User: A glutamate on one of the target's helices sits against a pair of binder serines, and I'd like to understand the site around it. The target is a Txe/YoeB family toxin from Actinomycetota, possibly just one domain of it.

Target sequence: MPALTSIFFTHQAIADLEYWGKHNPDRLVKIGQLIDDAMKNPRKGIGLPKPLKYSLEGLWSRRITLEHRLVYSFDKTTLNIIQARHHYEDL

Starting nanobody, numbered sequentially rather than by an antibody scheme: QVQLVESGGGLVQVGGSLRLSCVVSGSISGINLMGWYRQAPGKRREMVADITSSGFPFYAGSVKGRFTISRDNAKKTSYLQMNNVKPEDTGVYYCRLIDRSDYWGQGTQVTVSS

The predicted pose of the binder on its target:
Amino acid sequence: MPALTSIFFTHQAIADLEYWGKHNPDRLVKIGQLIDDAMKNPRKGIGLPKPLKYSLEGLWSRRITLEHRLVYSFDKTTLNIIQARHHYEDL
Amino acid sequence: QVQLVESGGGLVQVGGSLRLSCVVSGSISGINLMGWYRQAPGKRREMVADITSSGFPFYAGSVKGRFTISRDNAKKTSYLQMNNVKPEDTGVYYCRLIDRSDYWGQGTQVTVSS
């Protein structure tokens, strides 16, 4: 069954990945697992995926840690990584 | 202006190896993502691998353990080492750079002969 085939990272998402590589590489391993799983099914899987509401409607989150979330959107072919650090309430 | 030039494509036998290179010209920021995508005839362009400026890689499941992405920041170059290639690896391989904008190379053909 075809999963999402493309990925895009916002500039903020790339900066977040660089932060984790510098300060806690284990977080990058977790983020990679979440991304792999979201590419297979963006609505279900690991990290407690949930749709966001109100001003963030159209976005989804998965848990990296208690304090940090992977925030993303998707269409039929592409997973868009919006941020990979902090909680989405700061958006 | 930013340009991406791929090299290293060609014919390779099943189980063989091939190394692709992508040189970026022009000015890029220190926070960017380099990557490789591929497109087989009749299929959508798909992600193969991406790598952060600090060198952390992400791979498509179909290439994990067989392909390795790396980069040389001083040369503004990314590399895709393709090992144990399979017929499904045949396609046009595109270099990608995400750096404030989304940049693509013109593509290089990889053909895996059985």
């Amino acid at each position: 069954m075809p999963a999402l085939t493309s990925i895009f990272f916002t500039h903020q998402a790339i900066a977040d990945l660089e932060y984790w590589g510098k300060h806690n590489p284990d977080r990058l391993v977790k983020i990679g697992q979440l991304i792999d799983d979201a590419m297979k099914n963006p609505r279900k899987g690991i990290g407690l995926p949930k749709p966001l509401k109100y001003s963030l409607e159209g976005l989804w989150s998965r848990r990296i840690t208690l304090e940090h979330r992977l925030v993303y959107s998707f269409d039929k072919t592409t997973l868009n990584i919006i941020q990979a650090r902090h909680h989405y309430e700061d958006l | 202006q930013v340009q991406l030039v791929e090299s290293g494509g060609g014919l390779v036998q099943v189980g063989g190896s091939l190394r692709l290179s992508c040189v970026v010209s022009g000015s890029i920021s220190g926070i960017n993502l380099m990557g490789w995508y591929r497109q087989a005839p009749g299929k959508r362009r798909e992600m193969v691998a991406d790598i952060t400026s600090s060198g952390f890689p992400f791979y498509a499941g179909s290439v994990k353990g067989r392909f390795t992405i790396s980069r040389d920041n001083a040369k503004k170059t990314s590399y895709l080492q393709m090992n144990n290639v399979k017929p499904e690896d045949t396609g046009v391989y595109y270099c990608r750079l995400i750096d404030r904008s989304d940049y693509w190379g013109q593509g290089t053909q990889v053909t895996v002969s059985s």

How do they meet?

Model: All structures and binding changes here are computed, with nothing measured at the bench. That glutamate is E18. The binder's CDR1 and CDR2 lie against the target's helices, while its framework and CDR3 meet the stretch from T5 to F9, mostly strand. Each trial makes a substitution in the binder and is compared with the incumbent, the best design so far.

User: Does I31S, in CDR1, leave binding better or worse?

Model: Far worse, by prediction. I31 rests against the target's H11, I14 and A15, and with serine the complex has no reliable placement. A small polar side chain probably cannot cover that largely nonpolar patch.

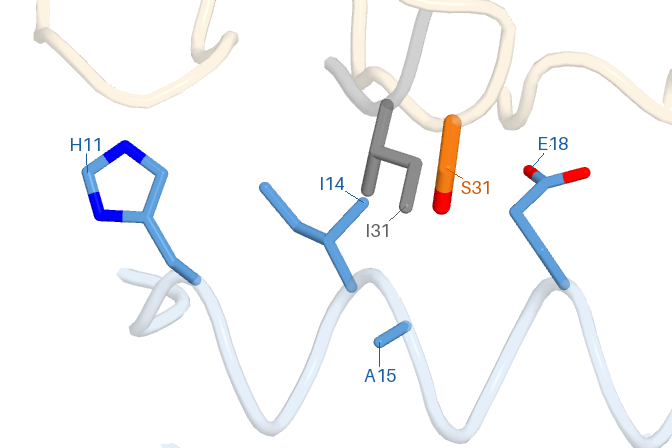
I31S beside target H11, I14, A15 and E18, with the old side chain gray, the new one orange and the target's residues blue. The close-ups each come from a single predicted structure, whose polar contacts are dashed; the text goes by what most predictions agree on, which may be fewer bonds.

User: R100Y in CDR3: gain, loss or wash?

Model: A predicted gain. The arginine only grazes the target's H11, whereas tyrosine settles against it. An aromatic ring plausibly gives the histidine a broader, firmer surface than a flexible charged chain does. Y100 joins the incumbent.

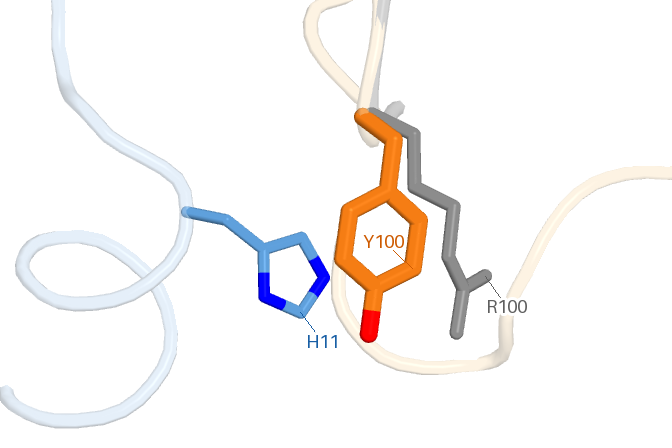
R100Y shown with the target's H11.

User: Is the Y100K variant stronger or weaker?

Model: Much weaker, as modelled. The ring's contact with the target's H11 gives way to backbone hydrogen bonds from the binder's K100 and D99, and binder I31 loses touch with that histidine. The new bonds apparently cannot replace the packing. Both positively charged residues trail tyrosine here, so Y100 stays.

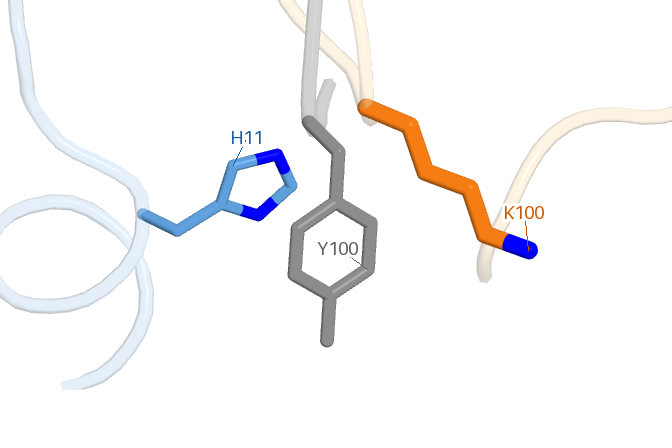
Y100K next to H11 of the target.

User: Tell me how N32D, in CDR1, compares with the incumbent.

Model: It is predicted to bind far worse. N32 only brushes the target's I14 and E18, yet the aspartate variant yields no trustworthy pose. Such light contact doesn't explain the drop, though a new negative charge near E18 could be repulsive.

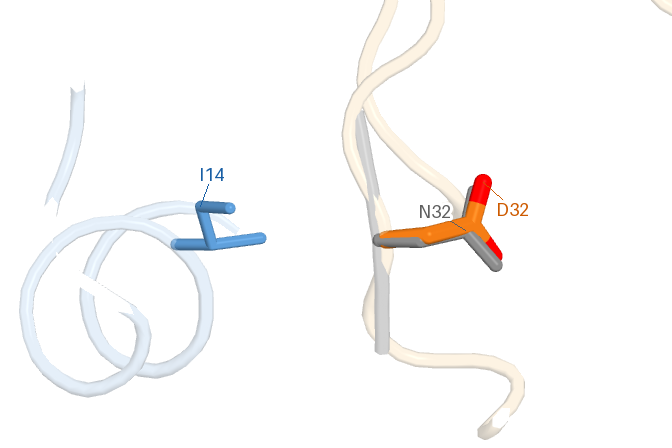
N32D near target I14, with the variant overlaid on the earlier design's pose.

User: A quick check on L33I, also in CDR1?

Model: The prediction is a gain, and I33 is carried forward. Leucine and isoleucine both nestle against the target's F9 and I14. Elsewhere, binder I31 picks up contact with E18, while the side chain of binder S54 loses its hydrogen bond to that glutamate. Branching closer to the backbone may seat the loop more snugly, but the contacts don't settle the cause.

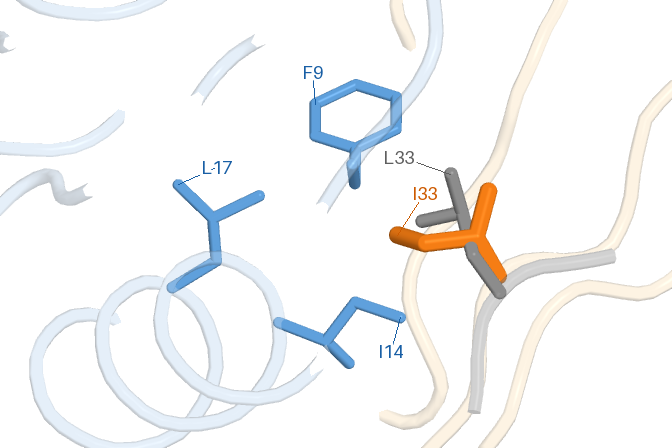
L33I among the target's F9, I14 and L17.

User: Which word fits S53A in CDR2, stronger or weaker?

Model: Weaker, by a wide computed margin. In the incumbent, S53 hydrogen-bonds to the target's E18 through its backbone, and with alanine no dependable pose emerges. Alanine has the same backbone groups, so that contact alone doesn't account for the result.

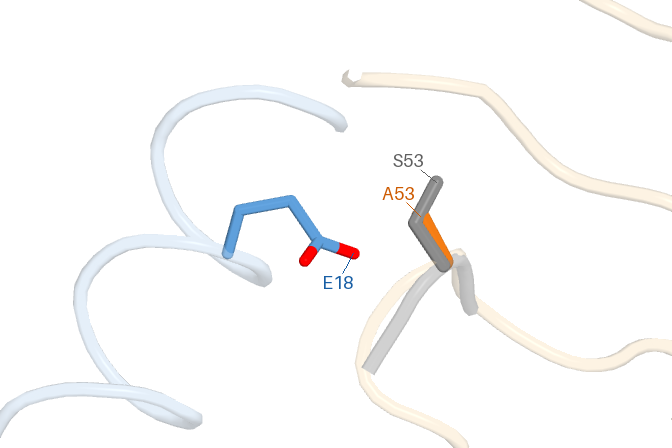
S53A and target E18, with the variant placed on the earlier design's pose.

User: What about I31S now that the binder carries Y100 and I33?

Model: Predicted binding is far worse. I31 lies against the target's I14 and E18 in this incumbent, but serine holds no consistent contact and the binder shifts position. Binder R44 leaves the target's T77, and Y100 loses its packing and a hydrogen bond with H11. Together with the earlier trial, this suggests that I31 helps hold the whole arrangement in place.

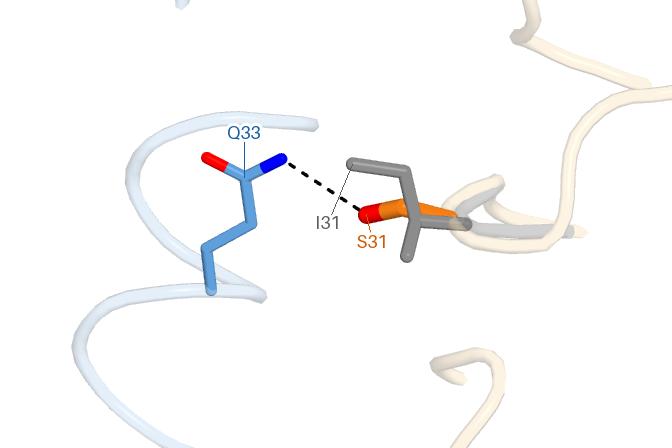
I31S with target Q33, the old binder superimposed on the new pose.

User: Is I98Y, in CDR3, a gain, a loss or a wash?

Model: A large predicted loss. I98 fits against the target's F8 and I14, where strand meets helix, and the tyrosine variant cannot be placed with confidence. A long, rigid ring may be too bulky for that junction.

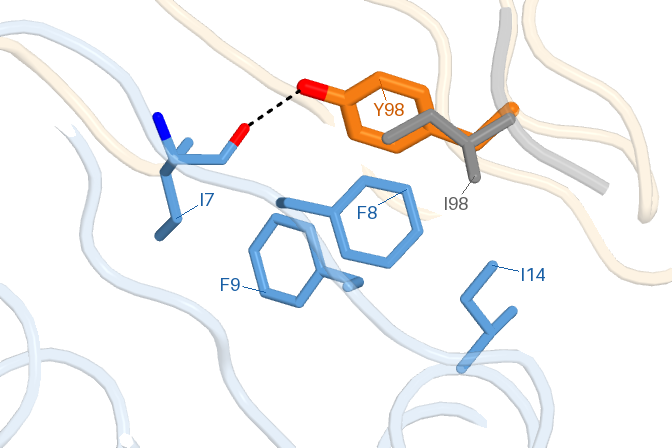
I98Y surrounded by target I7, F8, F9 and I14.

User: Would I33F bind more strongly or more weakly?

Model: Far more weakly, the prediction says. The contacts of I33 with the target's F9 and I14 give way to an uncertain pose. Leucine and isoleucine both fit here, and phenylalanine is hydrophobic too, so size and shape are the likely problem.

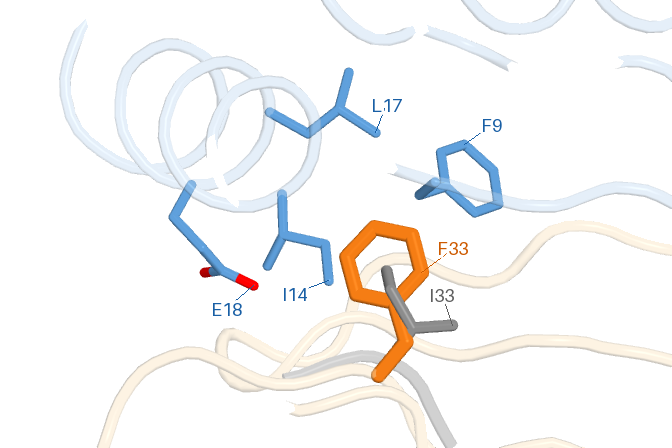
I33F alongside F9, I14, L17 and E18 of the target.

User: Better or worse with F56L in CDR2?

Model: Worse, as computed. F56 spans the target's L28 and V29, while leucine reaches only L28. The binder's nearby F58 also loses contact with target L17. This helical surface seems to need the reach of a ring, so the incumbent keeps F56.

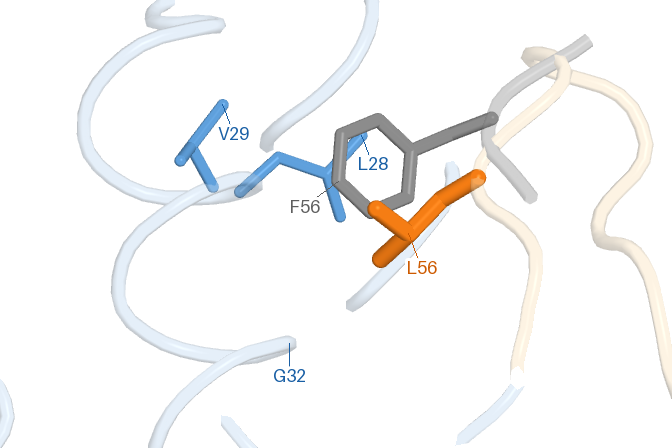
F56L facing target L28, V29 and G32.

User: Where does S54P, in the same loop, land?

Model: It is a heavy loss in predicted binding. S54 makes a backbone hydrogen bond to the target's E18, and proline merely presses against E18 and G21. Binder S53 loses its backbone bond to E18 as well. Proline has no amide hydrogen to donate and restricts the backbone, which probably spoils the loop's grip on the carboxylate.

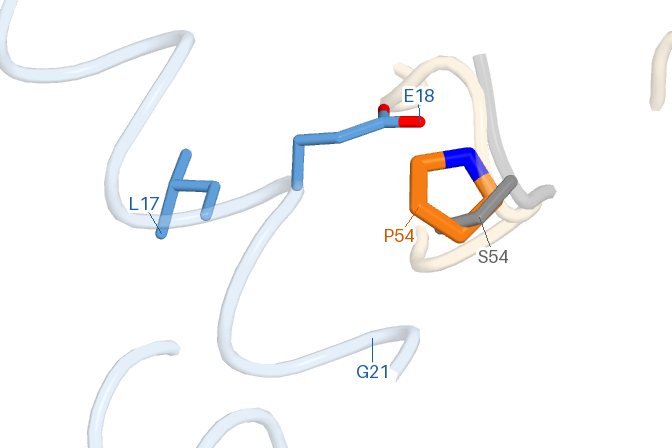
S54P with the target's L17, E18 and G21.

User: Stronger or weaker for S53R?

Model: Neither; the modelled binding is about equal, and the incumbent keeps serine. Arginine preserves the backbone hydrogen bond to the target's E18 without forming a salt bridge, and binder S54 regains its side-chain bond there. So the hydroxyl at 53 is not essential. Perhaps this position prefers a polar residue, but the contacts leave the contrast with alanine unexplained.

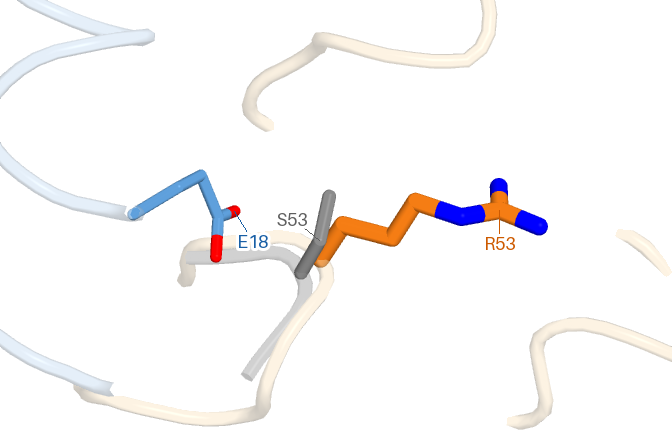
S53R beside E18 of the target.

User: Does D102S, in CDR3, help or hurt?

Model: It is predicted to bind better, and S102 enters the incumbent. Aspartate sits against the target's F8, whereas serine hardly reaches it. Meanwhile the side chain of binder S54 bonds to target E18, and the backbone of binder D99 bonds to H11. Removing a charge from beside a nonpolar ring may ease the fit, so less contact at one position need not be a setback.

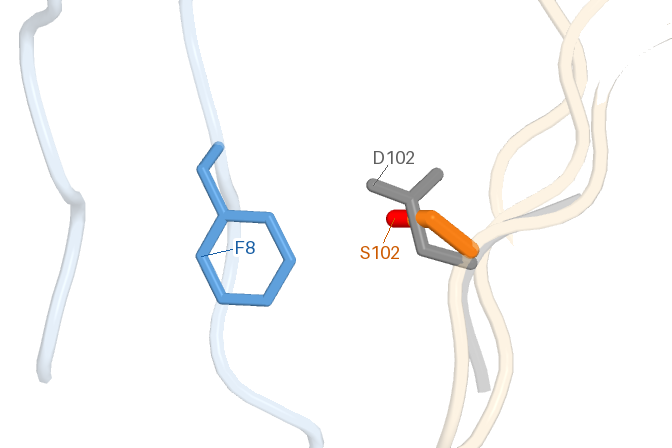
D102S next to the target's F8.

User: Gain, loss or wash for I98W?

Model: A large loss is predicted. Isoleucine touches both F8 and I14 on the target, but tryptophan keeps only F8. Binder I31 also parts from H11 and A15, and S54 loses its side-chain bond to E18. As with tyrosine, the likely trouble is bulk, which here seems to push neighbouring loops off the helix.

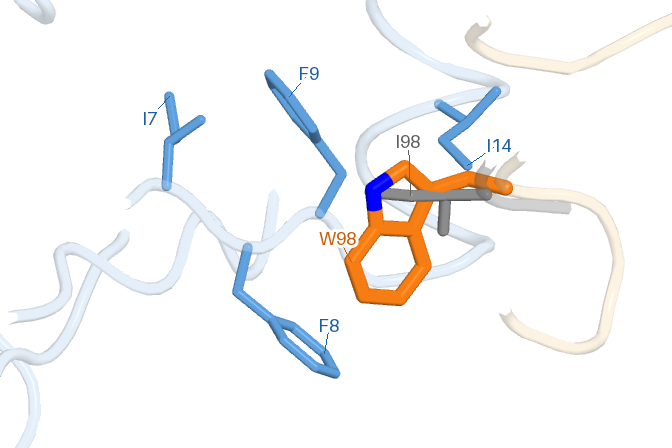
I98W amid target I7, F8, F9 and I14.

User: With S102 in place, is F56L stronger or weaker?

Model: Much weaker in the prediction, a larger drop than before. Leucine again keeps the target's L28 and misses V29. This time binder T52 also leaves L17, and S53 and S54 lose their backbone bonds to E18. The ring at 56 may therefore brace the rest of CDR2.

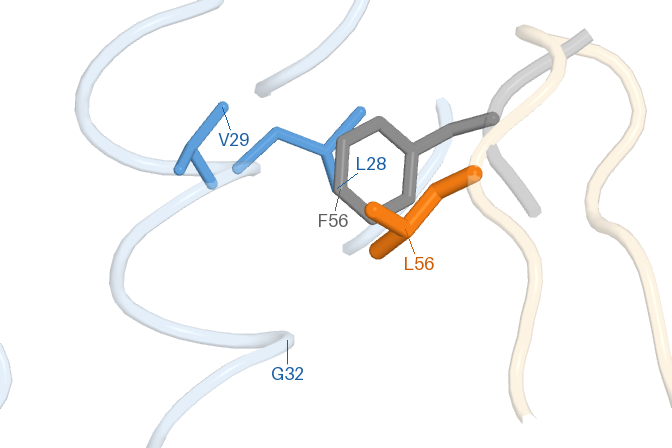
F56L shown against L28, V29 and G32 of the target.

User: Does T52G, in CDR2, come out better or worse?

Model: Far worse, by computation. T52 leans on the target's L17, and the glycine variant has no convincing pose. Glycine removes that side-chain contact and adds flexibility just ahead of the residues that hold E18, and either could contribute.

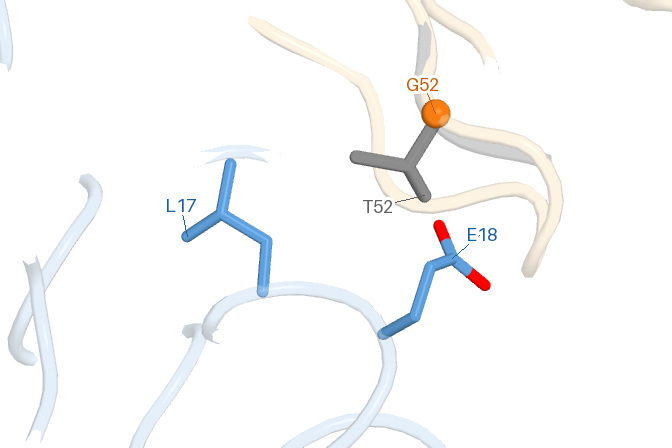
T52G near target L17 and E18, with the variant laid over the earlier design's pose.

User: Which design is best overall, and what does this target want?

Model: The best carries L33I, R100Y and D102S. It is predicted to bind far better than the starting nanobody, with a confidently modelled interface.

Final sequence: QVQLVESGGGLVQVGGSLRLSCVVSGSISGINIMGWYRQAPGKRREMVADITSSGFPFYAGSVKGRFTISRDNAKKTSYLQMNNVKPEDTGVYYCRLIDYSSYWGQGTQVTVSS

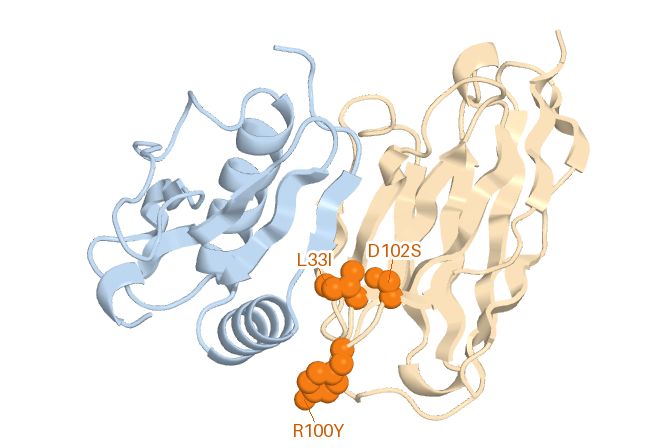
The whole final complex, with the target pale blue, the binder pale orange and the side chains that differ from the start as orange spheres.

The predictions favor closely fitted aliphatic side chains around the target's I14. Isoleucines at binder positions 31, 33 and 98 converge on it and also cover F8, F9 and the adjoining helix. Aromatic rings are favored elsewhere: Y100 against the target's H11, and F56 across L28 and V29.

At the target's E18, they favor a CDR2 backbone able to donate hydrogen bonds from positions 53 and 54, with T52 resting on L17. Serine or arginine serves at 53. Near the target's F8, small neutral serine is preferred to aspartate at 102.

Other contacts are present in both the starting and final designs, though no trial substitutes them. Binder Y37, M47 and R96 hydrogen-bond to the target's backbone at T5 or I7, R44 meets T77, F58 covers L17 and G32, and K64 forms a salt bridge with D36.

The predictions argue against aromatic bulk at 33 or 98, shrinking 31, 52 or 56, aspartate at 32, alanine at 53, proline at 54, and a flexible positive side chain in place of the ring at 100.